Q: A methionine sits among the helices of the site on this target, a DUF4296 domain-containing protein from Ignavibacteria. The binder is a nanobody, and both chains are numbered sequentially.

Target: MNRFSFKFLFPLLMITSYILSSCSEEEVIPEENFIHIYVDLMIAQDTTRVNPLPLDSLKEIVFTKHNITSELYDKTIAKYNSLPEAWEEFFEKAIAYLEELKTKKD

Starting nanobody: QVQLVESGGGLVQAGGSLRLSCAASGYTSGLVDMGWYRQAPGKERELVAGIRILTGKTYYADSVKGRFTISRDNAKNTVYLQMNSLKPEDTAVYYCAARRDPLSTSYYWGQGTQVTVSS

Structure prediction before any mutation:
Amino acid sequence: MNRFSFKFLFPLLMITSYILSSCSEEEVIPEENFIHIYVDLMIAQDTTRVNPLPLDSLKEIVFTKHNITSELYDKTIAKYNSLPEAWEEFFEKAIAYLEELKTKKD
Amino acid sequence: QVQLVESGGGLVQAGGSLRLSCAASGYTSGLVDMGWYRQAPGKERELVAGIRILTGKTYYADSVKGRFTISRDNAKNTVYLQMNSLKPEDTAVYYCAARRDPLSTSYYWGQGTQVTVSS
Repeated sequence: MNRFSFKFLFPLLMITSYILSSCSEEEVIPEENFIHIYVDLMIAQDTTRVNPLPLDSLKEIVFTKHNITSELYDKTIAKYNSLPEAWEEFFEKAIAYLEELKTKKD
Repeated sequence: QVQLVESGGGLVQAGGSLRLSCAASGYTSGLVDMGWYRQAPGKERELVAGIRILTGKTYYADSVKGRFTISRDNAKNTVYLQMNSLKPEDTAVYYCAARRDPLSTSYYWGQGTQVTVSS
């Protein structure tokens, strides 16, 4: 009985420790959140009648909504720029998310 | 990573028309928009027109609204600028531009094409 409890408890503690360590050391926006941020930025730019859009105002609105910093955003952009296949996969998901938003509005 | 090639520039009389083309190649997935900037001698490079890749939304500088039309051929990764009712003040080097980050002004640039409008 003690061997079962210890065996199950040890793997759970290792998984929990790994998750907490990953959260505390994140240097980029998680992909799902970044998809939402990117699509929000595109929609905001597409719905304004002002050209060029005041980028500082747009950034403030979207970054406040998603509770992210410019530094975190810039690091995330840099990561995707370093991995061209990551951009391709990302845009497939962003298109799917945008189409989902259109369907909900209809 | 992205290569932009302009064509269609030249000399035209005031009131005339030109059509510019910009073909994109390389890693074209993930571009936010494509468009056109211009730079006249002694002036800063300025926005002319652009198109959002994800949505197809177009946008224009006030100075060209109603005279210029941007369009895109999705199959060829090519954008066009139809320039009508040209004026001498439209004389500039026209650059194709594309960007990947919606909050960045870091653009991929073409080599430029000269448009000259004589009075």

How do they meet?

A: All structures and outcomes here come from computation, not experiment. The nanobody's CDR1 lies by target Pro84, Glu88 and that methionine, Met42. CDR2 covers target Met42 and Asp46, and CDR3 reaches target Leu41, Gln45 and Tyr73. Every change is to the nanobody, and each step is compared with the reference, the best design so far.

Q: Val32 in CDR1 rests on target Met42, and Thr55 in CDR2 hydrogen-bonds to target Asp46. Is binding lower or higher after Val32Lys + Thr55Lys?

A: Lower, by prediction. No reliable pose emerges. A charge beside greasy Met42 may be costly, but the two changes cannot be separated.

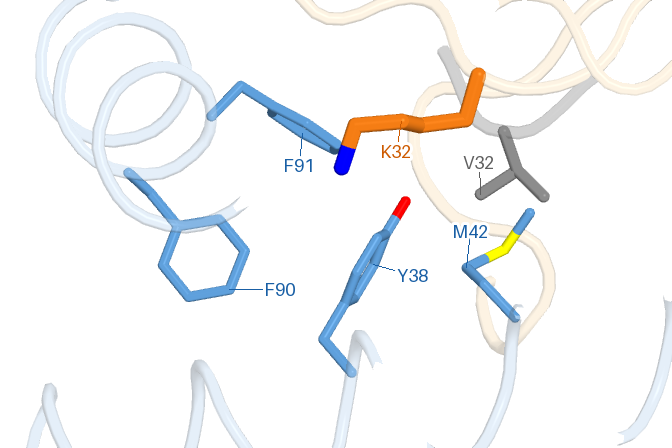
Val32Lys on the earlier pose near target Tyr38, Met42 and Phe91, with the old side chain gray, the new one orange and target residues blue. Throughout, dashed lines are the polar contacts of just the one model drawn; a bond that most other predictions lack is treated as absent in the text.

Q: Arg52 in CDR2 lies against target Met42 and forms a salt bridge with target Asp46. Describe the consequence of Arg52His.

A: Decline, in predicted binding. The complex cannot be placed with confidence. Histidine is shorter and mostly neutral, so it probably cannot maintain the bridge.

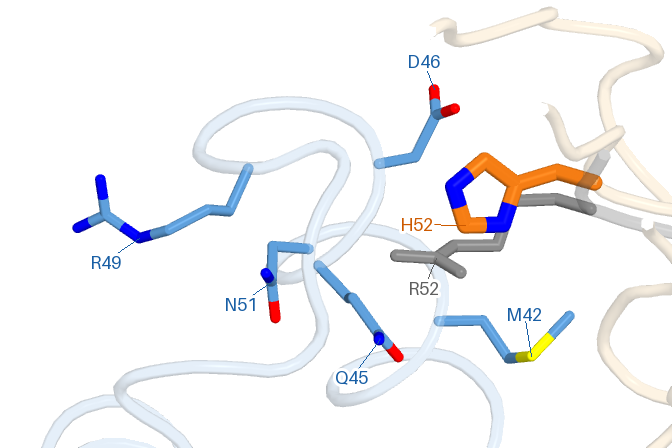
Arg52His near target Met42, Gln45 and Asp46.

Q: Does Thr55Arg, replacing the threonine that hydrogen-bonds to target Asp46, sacrifice binding strength?

A: No, modelled strength is about preserved, and the reference stays. Arg55 forms a salt bridge with Asp46 while the nanobody's Arg52 loses its own, so one bridge seems simply to replace another.

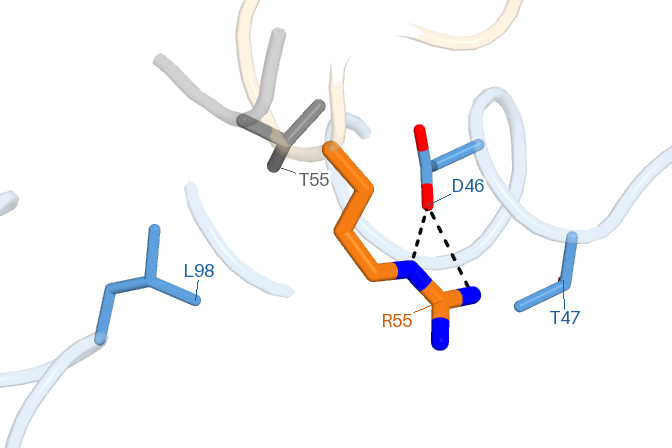
Thr55Arg near target Asp46 and Thr47.

Q: Tyr59 in CDR2 has no consistent contact with the target. Tell me if Tyr59Arg compromises binding.

A: Yes, binding is predicted to suffer. There is no dependable pose, and the contacts do not explain why.

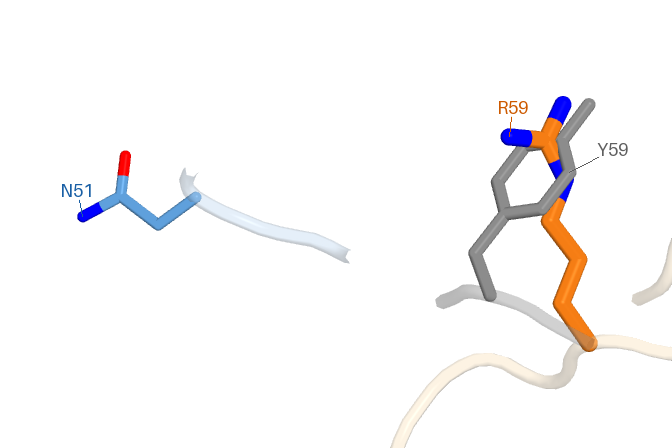
Tyr59Arg near target Asn51.

Q: Lys57 in CDR2 leans on target Asp46 and hydrogen-bonds to its backbone. Will the target be bound less tightly after Lys57Arg?

A: No, far more tightly in the prediction, and this becomes the reference. Arg57 keeps both interactions, despite nearing the like charge of target Arg49. The nanobody's Tyr27 gains a hydrogen bond to the backbone of target Tyr80, and its Leu54 gains target Tyr38 and Ala94. Arginine's broad, flat tip may seat the loop better.

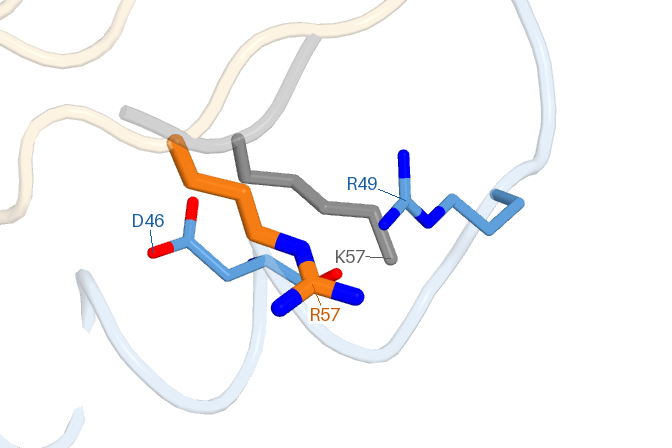
Lys57Arg near target Asp46 and Arg49.

Q: Leu54 in CDR2 now nestles among target Tyr38, Phe91, Ala94 and Leu98. Does Leu54Gln leave binding better or worse than the reference?

A: Far worse, as computed, with no trustworthy pose. The patch is hydrophobic, and a polar amide would probably give up water there without finding partners.

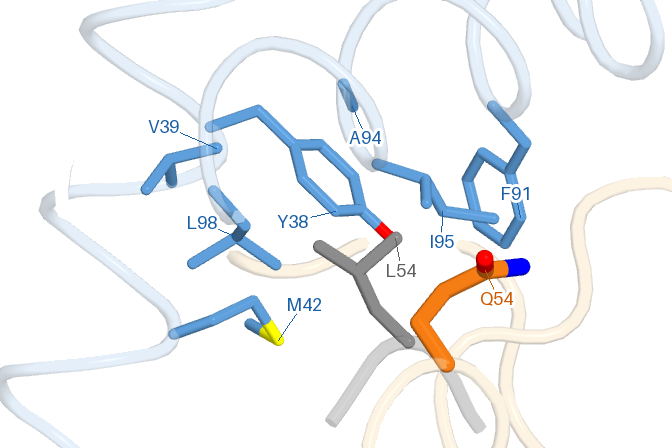
Leu54Gln on the earlier pose, near target Tyr38, Phe91, Ala94 and Leu98.

Q: Thr105 in CDR3 only grazes target Leu55. Is binding lower or higher with Leu54Gln + Thr105Tyr, which also replaces the leucine in that patch?

A: Predicted binding is much lower, again without a settled pose. Leu54Gln does that alone, so little can be learned about the tyrosine.

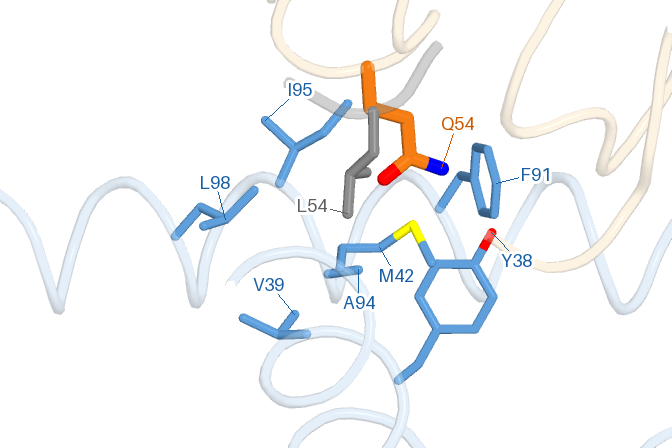
Leu54Gln on the earlier pose, near target Met42, Phe91 and Ile95.

Q: What follows from Arg52Met, at the residue bridging to target Asp46?

A: Decline, a large one in the model. Met52 lies against target Met42, and the nanobody's Arg57 takes up a bridge to Asp46, but CDR3 loses contact with target Asn81 and Met42. A charge at position 57 apparently cannot stand in for one at 52.

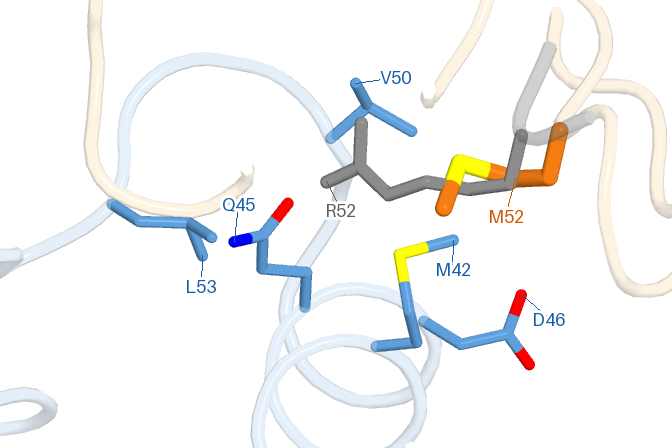
Arg52Met near target Met42, Gln45 and Asp46.

Q: Ser29 in CDR1 brushes target Pro84, Trp87 and Glu88. Does Ser29Asn + Arg52Met, which also replaces the arginine paired with Asp46, sacrifice strength?

A: Yes, a great deal of predicted strength. No convincing pose appears. Arg52Met is damaging enough alone to account for the drop, leaving the asparagine's effect unclear.

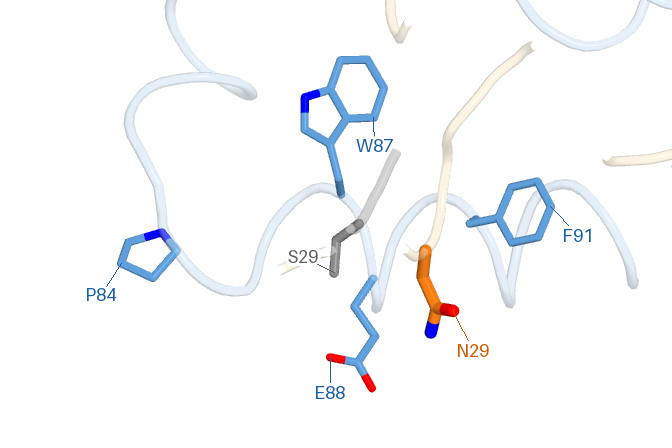
Ser29Asn near target Pro84, Trp87 and Glu88.

Q: Tell me if Ser29Asn + Val32Phe compromises binding, changing that lightly touching serine and the valine on target Met42.

A: It doesn't; it strengthens predicted binding, and both changes enter the reference. Asn29 remains peripheral, while Phe32 spreads across target Tyr38, Met42 and Gln45. The nanobody's Arg52 and Thr55 also settle onto Met42, though its Tyr27 loses the bond to target Tyr80. The ring plausibly fills space that valine leaves empty, but the gain belongs to the pair.

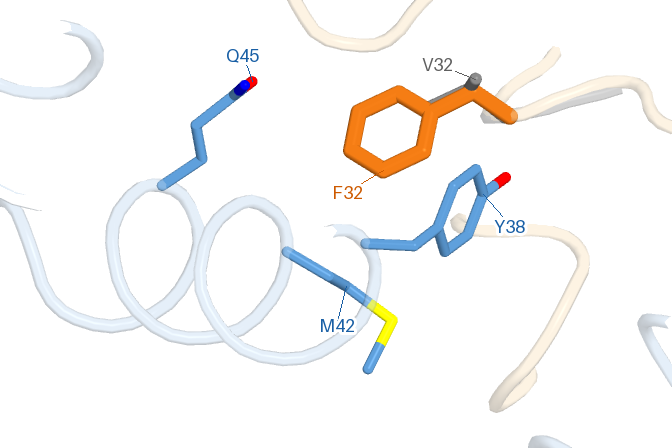
Val32Phe near target Tyr38, Met42 and Gln45.

Q: Arg52 now touches target Met42 as well as bridging to Asp46. Will the target be bound less tightly after Arg52Met in this setting?

A: Yes, far less tightly, the prediction says. Met52 contacts target Met42, Gln45 and Asp46 but cannot form a salt bridge, and the nanobody's Arg99 loses its hydrogen bond to Gln45. Packing seems a poor substitute for charge here.

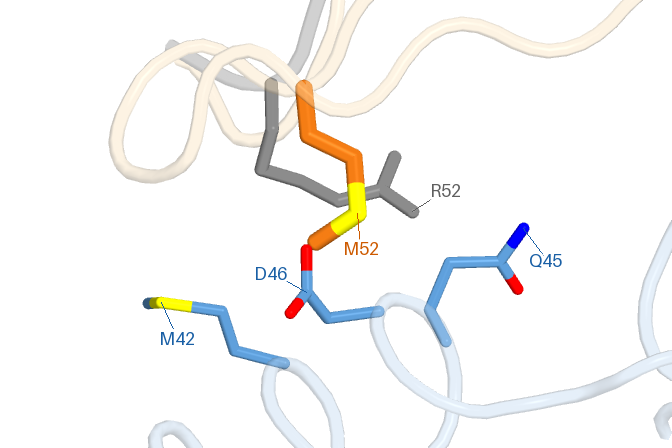
Arg52Met beside target Met42, Gln45 and Asp46.

Q: Does Thr105Tyr alone, where threonine skims target Leu55, leave binding better or worse?

A: Neither; modelled binding looks about equal, so it is not kept. Tyr105 rests on Leu55 and hydrogen-bonds to its backbone, and the nanobody's Asp62 pairs with target Arg49. However, its Arg57 loses the bond to the backbone of target Asp46, so gains and losses may cancel.

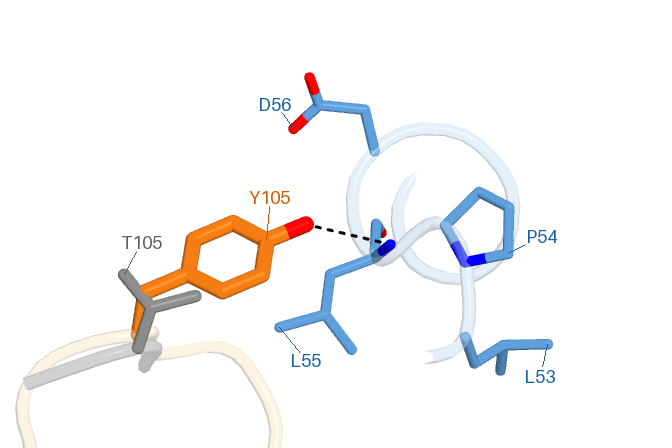
Thr105Tyr near target Pro54, Leu55 and Asp56.

Q: Phe32 covers target Tyr38, Met42 and Gln45, while Arg57 now holds target Asp46 by both a backbone hydrogen bond and a salt bridge. Is binding lower or higher after Phe32Val + Arg57Lys?

A: Much lower, by prediction. Val32 reaches only Met42, and Lys57 keeps the hydrogen bond without the bridge. The share of each is unknown, but the nanobody's Asn29, still present, does not sustain the gains alone.

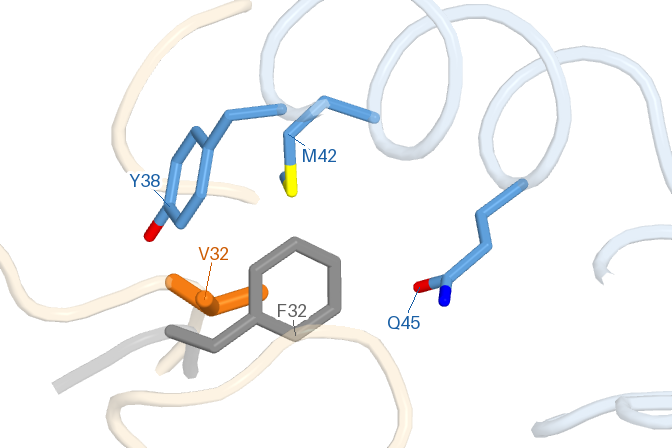
Phe32Val near target Tyr38, Met42 and Gln45.

Q: Asn29 sits lightly by target Pro84, Trp87 and Glu88. Leu103 in CDR3 fits among target Leu41, Lys59, Phe63 and Tyr73. Give me a word for Asn29Tyr + Leu103Val.

A: Decline, and the computed drop is steep. Tyr29 rests on Pro84, while Val103 no longer reaches Phe63. Valine may underfill that pocket, though the tyrosine could also be responsible.

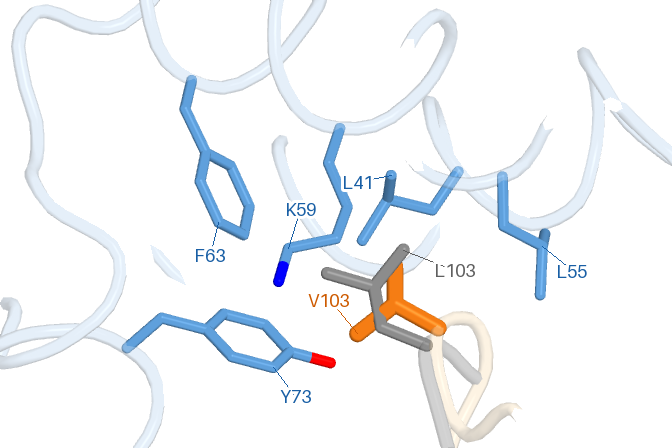
Leu103Val near target Leu41, Lys59, Phe63 and Tyr73.

Q: In this reference, Leu54 contacts target Met42, Phe91, Ala94, Ile95 and Leu98. Does Leu54Gln sacrifice strength here?

A: Yes, a large loss is predicted. Gln54 retains only Ile95, and the nanobody's Phe32 slips off target Tyr38. New contacts from its Gln1 to target Asn81 and Pro84 do not compensate. Again the patch appears to need a nonpolar side chain.

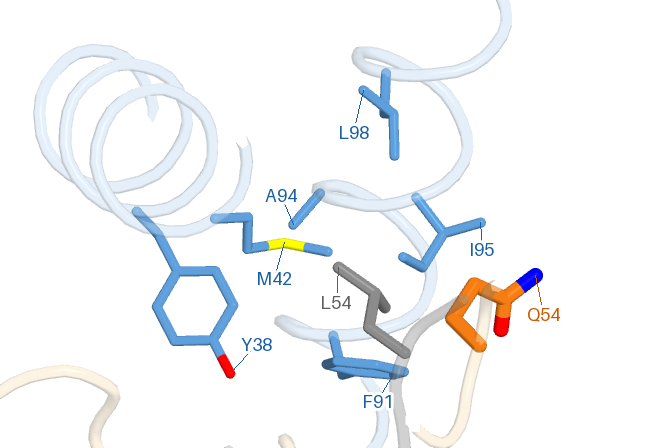
Leu54Gln near target Met42, Phe91, Ile95 and Leu98.

Q: Tell me if Phe32Leu + Arg52Tyr compromises binding, replacing the ring over target Tyr38, Met42 and Gln45 and the arginine on target Met42 and Asp46.

A: Yes, severely in the model. Leu32 makes only glancing contact with the ring's former partners, and Tyr52 lies on Gln45 with no salt bridge. Either could contribute, and the lost charge fits the other results at position 52.

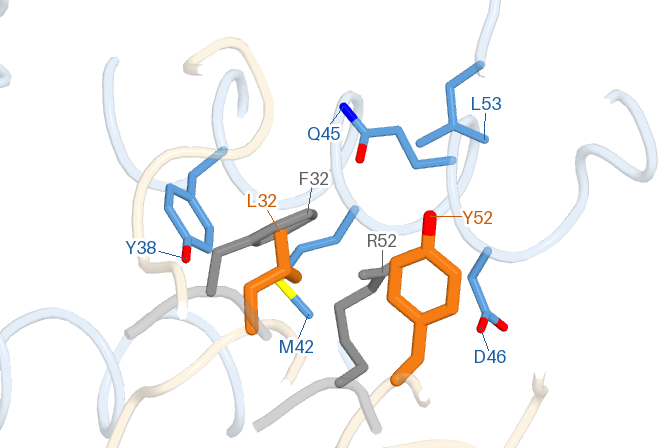
Phe32Leu + Arg52Tyr near target Tyr38, Met42, Gln45 and Asp46.

Q: Leu31 in CDR1 hardly meets target Tyr38 and Phe91. Will the target be bound less tightly after Leu31Ile?

A: No, about equally tightly as modelled, and the reference stands. Ile31 is just as marginal, so a similar side chain probably alters little.

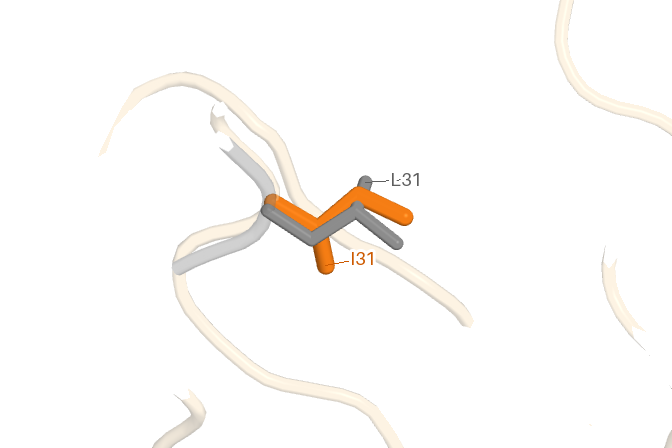
Leu31Ile, with no target residue close enough to be drawn.

Q: Tyr27 in CDR1 lies against target Asn81 and Trp87 and hydrogen-bonds to the backbone of target Leu83. Does Tyr27Val leave binding better or worse?

A: Worse, by prediction. Val27 keeps no lasting contact, although the nanobody's Asn29 gains target Glu88. Valine likely lacks the reach, and has no hydroxyl to offer.

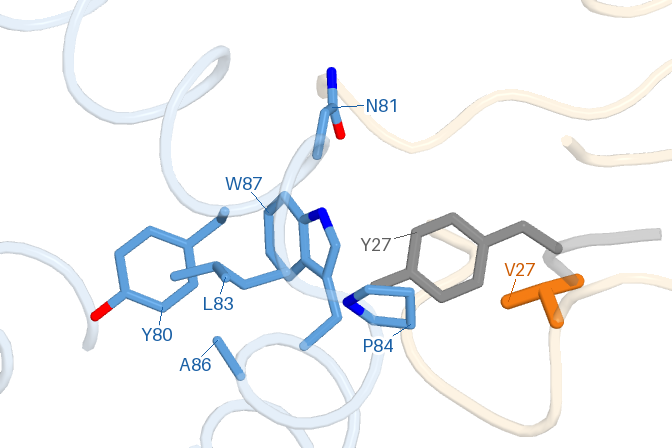
Tyr27Val near target Asn81, Leu83 and Trp87.

Q: Which design is best overall?

A: The one carrying Ser29Asn + Val32Phe + Lys57Arg. It is predicted to bind far better than the start, with moderate confidence in its interface.

Final nanobody: QVQLVESGGGLVQAGGSLRLSCAASGYTNGLFDMGWYRQAPGKERELVAGIRILTGRTYYADSVKGRFTISRDNAKNTVYLQMNSLKPEDTAVYYCAARRDPLSTSYYWGQGTQVTVSS

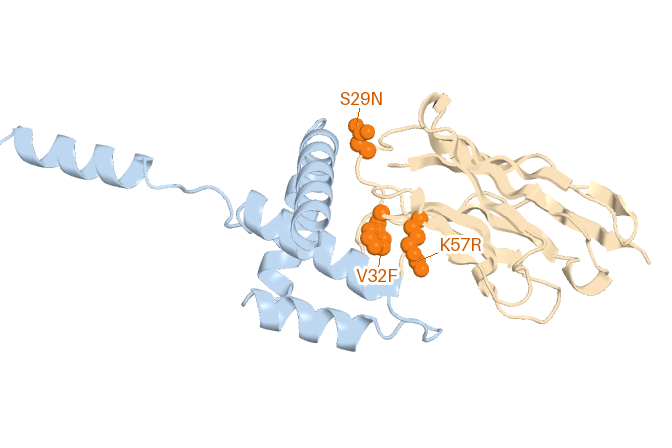
The final complex, with the target pale blue, the nanobody pale orange and the side chains changed by Ser29Asn + Val32Phe + Lys57Arg as orange spheres.

Q: What does this target want from a binder?

A: The predictions favor arginines at nanobody positions 52 and 57 around target Asp46, and leucine at 54 in the hydrophobic patch by target Phe91 and Leu98. They favor tyrosine at 27, reaching target Trp87. Phenylalanine at 32 over target Met42 and leucine at 103 against target Phe63 also look favorable, though both are judged only from paired changes. The nanobody's Arg99 through Pro102 contact target Tyr38, Gln45, Tyr73 and Trp87 but are untested.

The predictions argue against removing the charge at 52, putting a polar side chain at 54, shrinking 27 or placing arginine at 59, and less clearly against lysine at 32. Arginine at 55, tyrosine at 105 and isoleucine at 31 are tolerated with no expected gain.